# Reading a nanobody interface on an imine deaminase

A glutamine stands on a surface loop of the target, a reactive intermediate/imine deaminase from Desulfonatronum. Its amide can both donate and accept hydrogen bonds, and it sits in a site made of loops that mix hydrophobic, polar and charged side chains. The binder is a nanobody of 120 residues. All structures here are models, and every verdict comes from a computed assessment of the interface, with no affinity measured.

Target sequence: MKHCIATPDAPKAIGPYSQAVRTGNLLFLSGQLPLDPQTMQFVPGGIAEQTRQVLTNARAVLKAAGSDLEQVVKATVLLKDMNDFAAMNGVYGEFFTSDHPARSTFQVAKLPLDALVEIELIAEIQE

Starting nanobody: QVKLQQSGGGLVQPGGSLRLSCAASESLSRFPIMGWYRQAPGNQRELVATILDDGSTYYADSVKGRFTISRDNAKNTVYLQMNNLEPGDTAVYYCNLGSLDGDRLSDIYWGQGTQVTVSS

Modelled complex:
């Protein structure tokens, strides 16, 4: 049975989507942007600061669904500029420290609101 | 193609009031995220206020109780009412609007900037 997840600790959904959807033991997160959940504006700074906020938002959604980072099985990282990979990856490695999820990373033509990075996750939920 | 035209700034004495306007060339229904920033000389641009399409608002601590963000959908205009102005409020003020394109957040648009000067 499909269950929609919402938390005020991550940016609210703007549009016809949920922050995450659970089906069975799998959780599918919408792509996260580097928005501050309180202001709905981007955090100041560049790729490192944006990646940190993206993953902070994603973790808040995971926790609201009864999951956390160690249960993530797939990450998809969308970059405005592939030259930002090393800086993004440095921050990413602070969040995913062991038993790393499967991952795709690639450059896109445009991200919403001119973001430098967007990350979507697939995770498991125990039980 | 979206154009934002700012107005309403100027010179004012401490304790005075100004209202900034940011008129969009399209319906405000396209912009679920609206905000005001300011930048004083030598400083980074800082967020002042945000209003969302559901009416919720945010204000920086330095302006709470003195500034009010609002919108008028009939005029496609976002406002910043600034009361009890202080010299520290002197800056160039910029509005921004974040758009939906179909079902997703798409573009961000910035106004041209409006100078506000508070001096005795």

Numbering runs sequentially along each chain, without an antibody numbering scheme.

The glutamine is target Q41, which initially hydrogen bonds to nanobody Y37 and N96. Nanobody I33 and L52 rest on the neighbouring M40, and Y58 rests on T39. CDR3 reaches target I14, P16 and L113. Salt bridges join nanobody D53 and D54 to target K12, and nanobody D107 to target K110.

Each step makes substitutions in the parent, meaning the best design so far, and is judged against it.

## CDR3 and the target's L113 loop

Step 1 combines L52F in CDR2 with I108V in CDR3, and computed binding goes down sharply. In the parent, L52 lies against target M40, and I108 against target L113 and D114. The variant cannot be placed reliably on the target. A bulkier ring might crowd one patch or a shorter valine underfill the other, but the two effects cannot be separated. The parent stays.

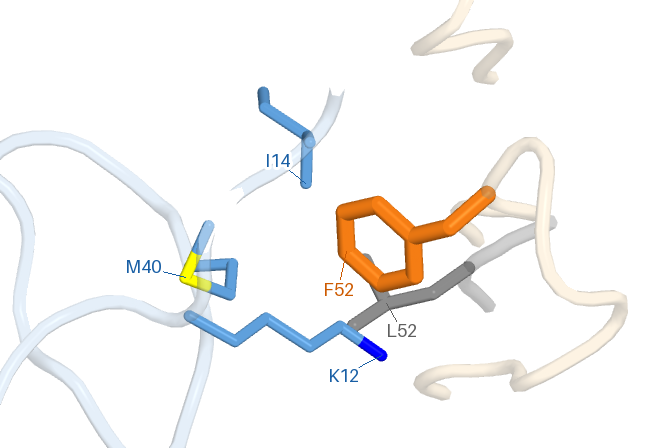
L52F near target K12, I14 and M40, with the old side chain in gray, the new one in orange and target residues in blue. Here and below, any dashes link polar atoms that lie close in one sampled model; the text follows the consensus of the predictions, so the two can differ.

Step 2 pairs D103F with S106Q, both in CDR3, and scores below the parent. D103 rests on target P16, whereas the phenylalanine finds no lasting partner. Q106 keeps the backbone hydrogen bond to target L113, which needs no particular side chain, and adds contact with P112. Nanobody D107 also comes close to target D114, a possible source of repulsion. Neither substitution is kept.

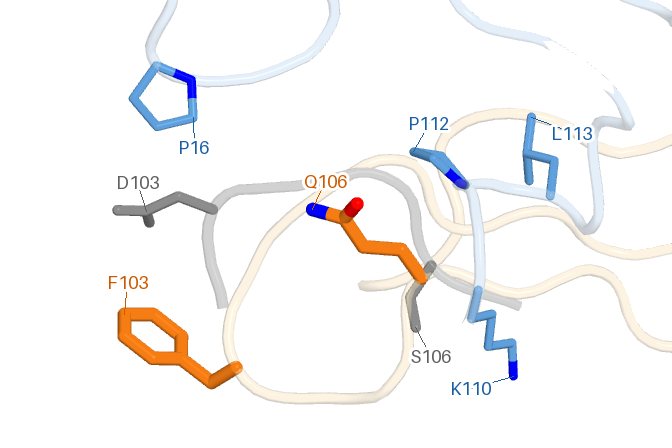
S106Q and D103F with target P16, K110, P112 and L113.

Step 3, D103A with I108R, is predicted to strengthen binding. Alanine gives up the contact with target P16. Arginine retains the isoleucine's packing on target L113 and D114 while adding hydrogen bonds to Q41 and the D114 backbone, plausibly because it combines a long hydrocarbon stem with a polar tip.

The pose also shifts. Nanobody T50 replaces N96 as a partner of target Q41, the D53 salt bridge to target K12 disappears, and other CDR3 contacts rearrange. Credit therefore belongs to the pair, and both substitutions enter the new parent.

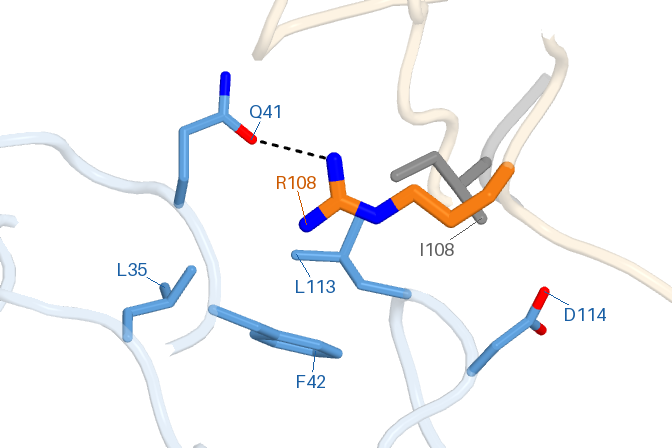
I108R among target L35, Q41, F42, L113 and D114.

Step 4 introduces Y58L in CDR2 and R108D in CDR3, and the modelled interaction gets much weaker. The parent's Y58 covers target T39, while R108 spans target Q41, L113 and D114. No dependable pose emerges for the variant. A short acid near D114 could be unfavorable, as could the loss of the tyrosine ring. The parent is unchanged.

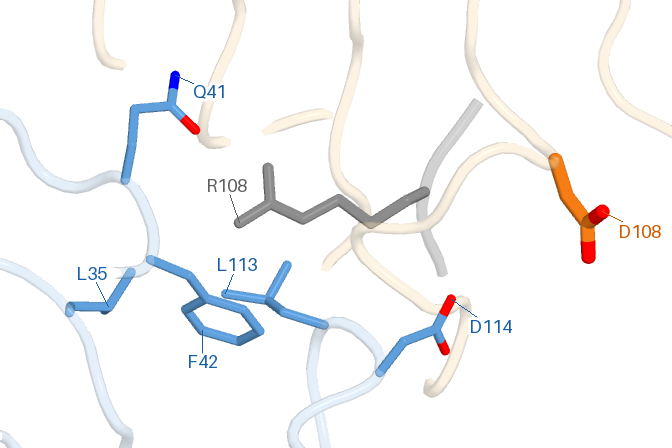
R108D, laid onto the parent's pose, with target L35, Q41, F42, L113 and D114.

## The surface around target Q41

Step 5 makes the single CDR3 substitution G98Y, which outperforms the parent in silico. Glycine only grazes target L113. Tyrosine packs against both L113 and Q41, and forms hydrogen bonds to Q41 and the backbone of target F42. Its ring and hydroxyl appear to suit a space with both hydrophobic and polar walls.

Nearby contacts adjust: nanobody I33 moves from target I14 to M40, A103 and L105 meet target P16 and I14 respectively, and T50 lets go of Q41. Y98 is carried forward.

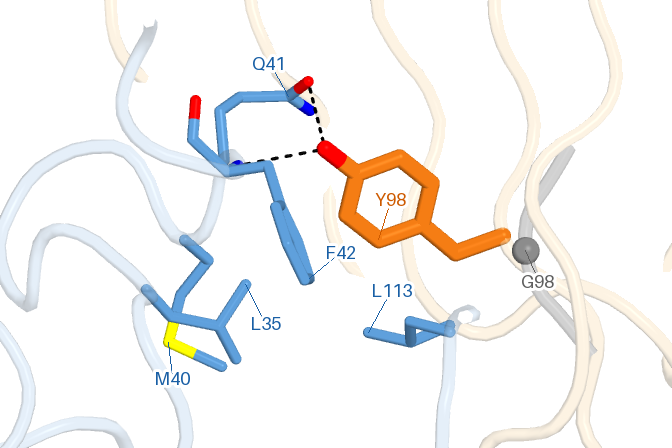
G98Y beside target L35, M40, Q41, F42 and L113.

Step 6 brings S99F and R108L into CDR3 and is predicted to weaken binding greatly. In the current parent, R108 lies on target F42 and L113 and hydrogen bonds to the L113 backbone. Leucine cannot make that bond and only brushes L113. F99 has no stable contact, where serine had a marginal one with L113. Added hydrophobicity seems of little use when it does not reach the target, and the pair is dropped.

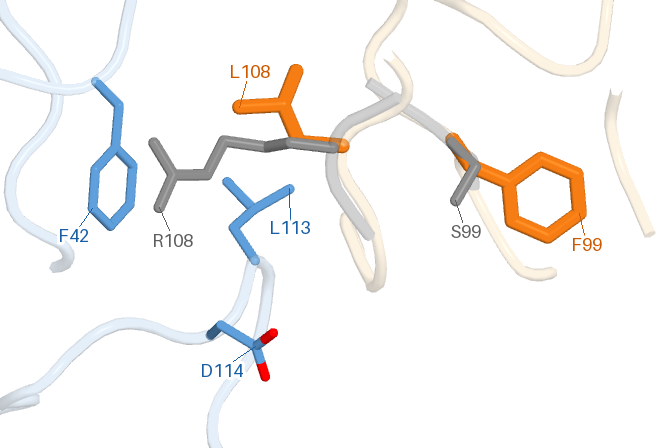
R108L and S99F near target F42, L113 and D114.

## CDR2 and the stretch from target Q38 to M40

With T50S and D53K in step 7, computed binding goes down. Serine preserves the threonine's hydrogen bond to the backbone of target T39 and adds packing on Q41. D53 only skims target K12, and K53 makes no consistent contact. Reversing a charge near that lysine may be unfavorable, though the contacts show no clear cause. The parent stays.

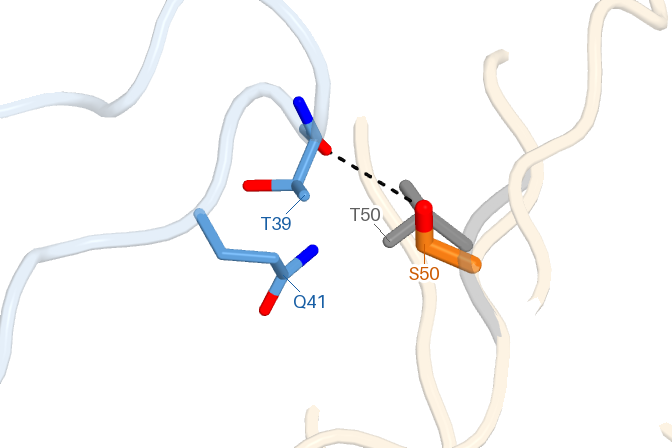
T50S next to target T39 and Q41.

Step 8 combines S56Y in CDR2 with A103D in CDR3, and the modelled interaction gets stronger. Serine has no regular partner, but the longer tyrosine reaches the backbone of target Q38 with a hydrogen bond. D103, the starting residue restored, rests on target P16 as alanine does. Nanobody T50 also regains its bond to target Q41. The new reach at position 56 is a plausible explanation, but it is not tested alone. Both substitutions pass into the parent.

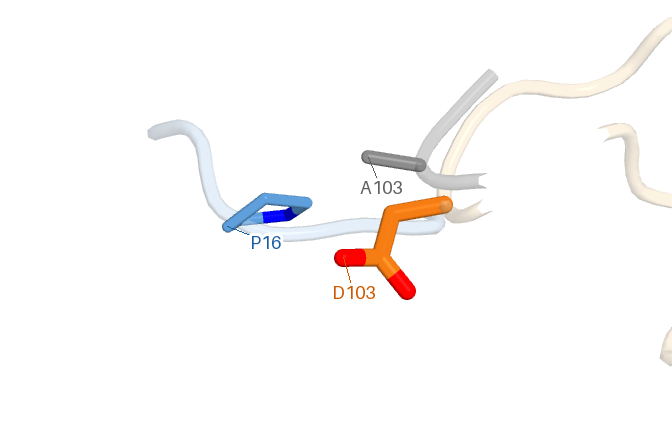
A103D beside target P16.

## The centre of the site and its flanks

Step 9, Y98R with R108K, scores far below the parent. R98 exchanges the tyrosine's network with target Q41, F42 and L113 for a hydrogen bond to the L113 backbone. K108 keeps the positive charge but none of the arginine's steady contacts, suggesting that charge alone is insufficient there. The pose moves, and packing by nanobody I33, D103 and L105 is lost. Y98 and R108 remain.

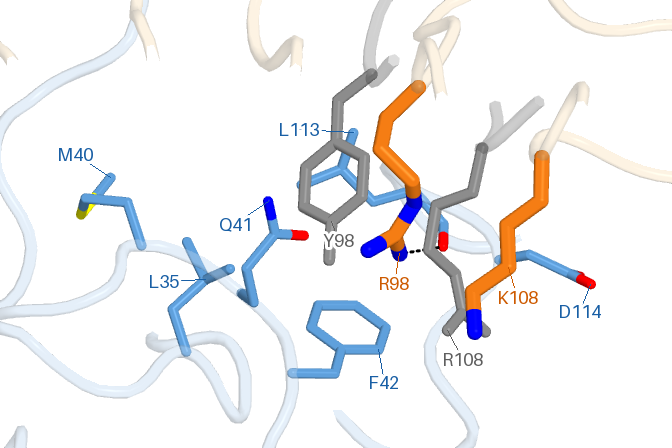
Y98R and R108K with target L35, M40, Q41, F42, L113 and D114.

Step 10 joins I33F in CDR1 to R104L in CDR3, and computed binding falls steeply. The parent has I33 against target M40 and R104 against target P112. The variant's placement is too uncertain to read new contacts. Crowding near M40 is one possibility, although the leucine cannot be excluded as the cause. Both are discarded.

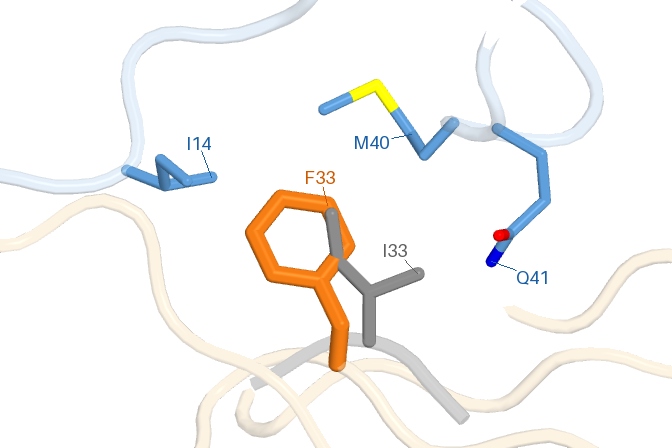
I33F near target I14, M40 and Q41.

Step 11 makes R104H and D107E in CDR3, leaving predicted binding about the same. Histidine loses the contact with target P112. Glutamate maintains the salt bridge to target K110 and no longer sits close to the like charge of D114. Either both changes matter little or their effects cancel. The parent is retained.

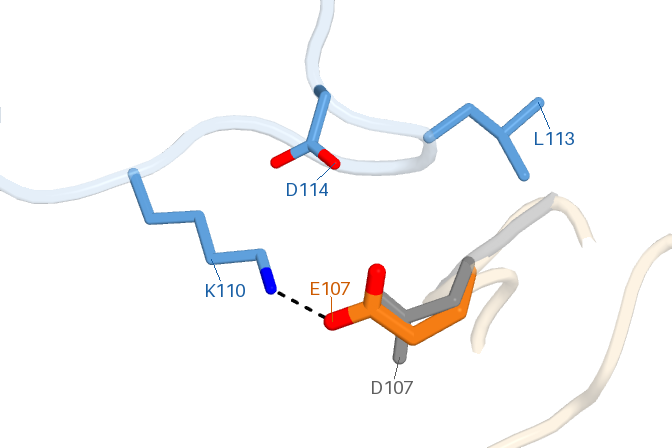
D107E with target K110, L113 and D114.

In step 12, Y98E with R108I underperforms by a wide margin in silico. Both new side chains touch target L113, but the hydrogen bonds of Y98 and R108 vanish, along with their packing on target F42. Nanobody N96 takes over from T50 in bonding to target Q41. Contact with L113 alone appears to be a poor replacement, and the parent stays.

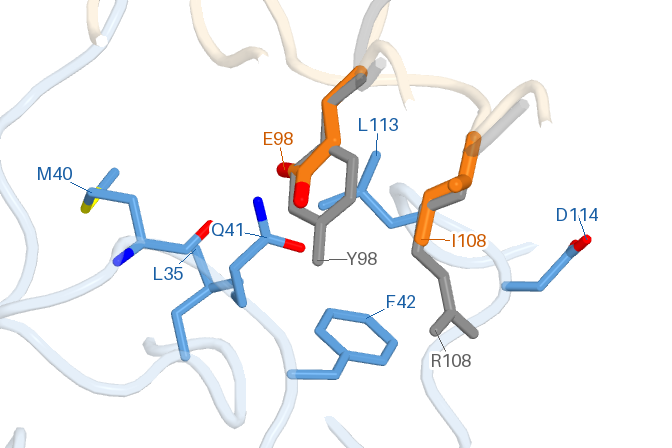
Y98E and R108I among target L35, M40, Q41, F42, L113 and D114.

## Side-chain shape across the three CDRs

Step 13 tests Y58I alone, and the modelled interaction gets far weaker. Isoleucine still contacts target Q38 and T39, as tyrosine does, but nanobody Y56 loses its hydrogen bond to the Q38 backbone. The flat ring may help position its neighbour or cover this loop better than a branched chain. That reading also fits Y58L in step 4, though the contacts only partly explain so large a drop. Y58 is kept.

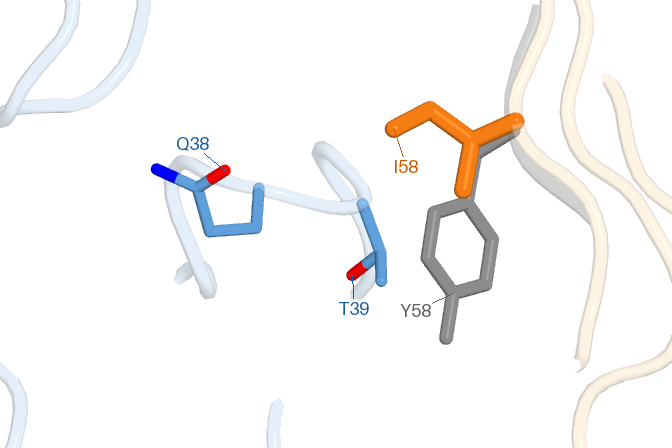
Y58I against target Q38 and T39.

Step 14 pairs P32V in CDR1 with D103Y in CDR3 and is predicted to weaken binding. Proline packs against target I14, while valine only grazes I14 and L113. Y103 leaves target P16, as F103 does in step 2. Nanobody L100 gains packing, but L105 loses target I14, and Y98 loses its packing on Q41 and its bond to the F42 backbone. Changes at the edge thus seem able to disturb the centre. The pair is set aside.

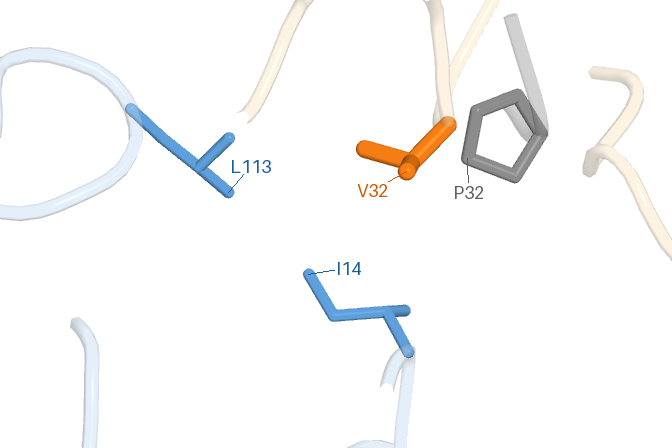
P32V near target I14 and L113.

Step 15, M34N in CDR1, scores about level with the parent. Methionine and asparagine both make only glancing contact with target Q41, which probably explains why such different chemistry has so little effect. M34 remains.

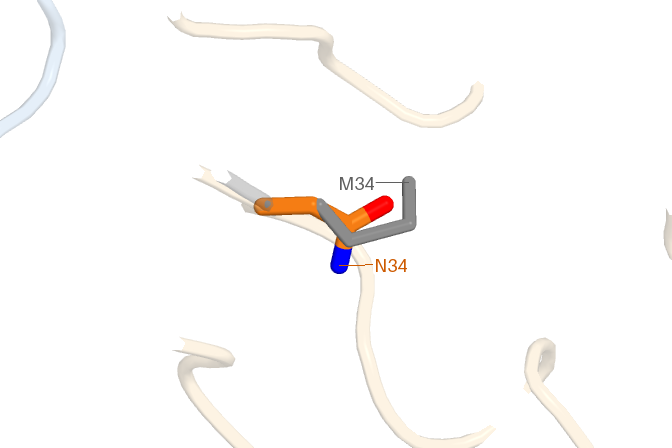
M34N, with no target residue close enough to be drawn.

Step 16 makes Y98L by itself, and computed binding goes down markedly. Leucine keeps contact with target L113 but loses every link to Q41 and F42. Nanobody T50 also releases Q41, and R108 stops packing on L113. A new salt bridge from nanobody R104 to target E118 does not compensate. Together with the glycine, arginine and glutamate variants, this suggests that the position favors a ring and a polar tip together. The parent keeps Y98.

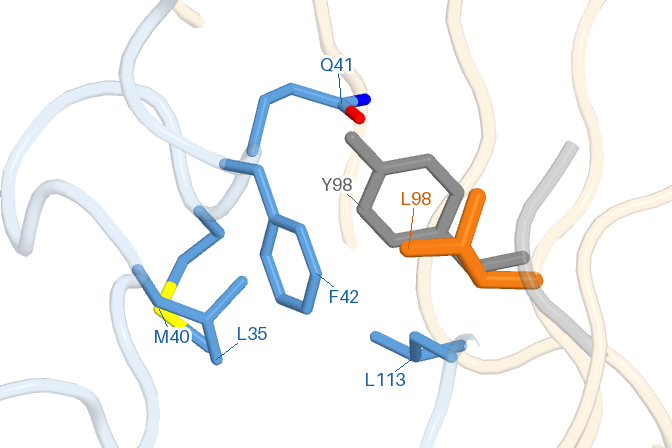
Y98L with target L35, M40, Q41, F42 and L113.

Step 17 introduces L52I in CDR2, and the modelled interaction is essentially unchanged. Both isomers rest on target M40, so this patch appears to accept either branching pattern at the same size. The parent stays.

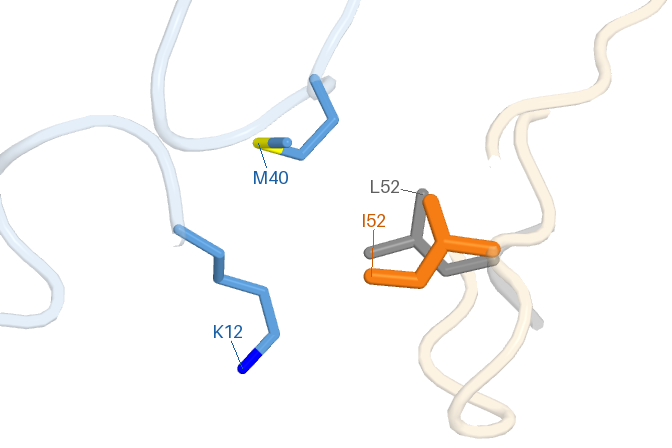
L52I beside target K12 and M40.

## The whole interface

The best design is the one from step 8. It differs from the start by S56Y, G98Y and I108R, with position 103 back at aspartate. It scores far above the starting nanobody, and its interface is predicted with confidence.

Final nanobody: QVKLQQSGGGLVQPGGSLRLSCAASESLSRFPIMGWYRQAPGNQRELVATILDDGYTYYADSVKGRFTISRDNAKNTVYLQMNNLEPGDTAVYYCNLYSLDGDRLSDRYWGQGTQVTVSS

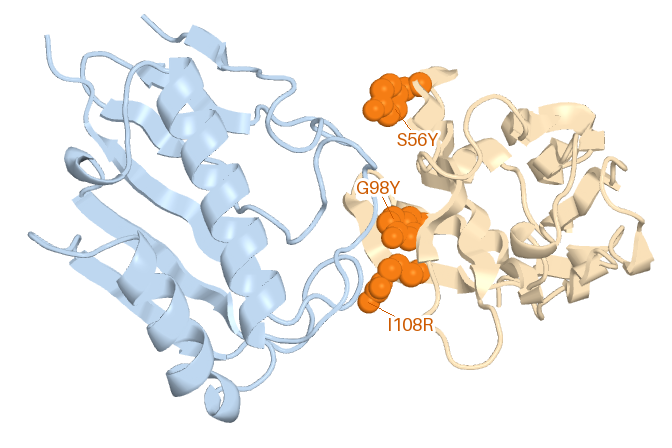
The final complex, with the target in pale blue, the nanobody in pale orange and side chains that differ from the start as orange spheres.

The predictions favor a binder that bridges target Q41, F42 and L113 with both packing and hydrogen bonds. Tyrosine at nanobody position 98 has the clearest support, while Y37 and T50 give Q41 further polar partners. Arginine is favored at 108, although that position is only ever changed alongside another. Along target Q38 and T39, the models prefer tyrosine at nanobody position 58 and, less certainly, at 56.

Around this centre, the favored design places medium aliphatic side chains at 33 and 52 against target M40, and P32 and L105 against target I14. Acids at 54 and 107 face target K12 and K110, with either aspartate or glutamate appearing acceptable at 107.

The predictions argue most directly against replacing Y58 or Y98 with an aliphatic residue. On the weaker evidence of paired substitutions, they also disfavor giving up R108, putting lysine at 53, and adding aromatic bulk at 33, 52, 99 or 103.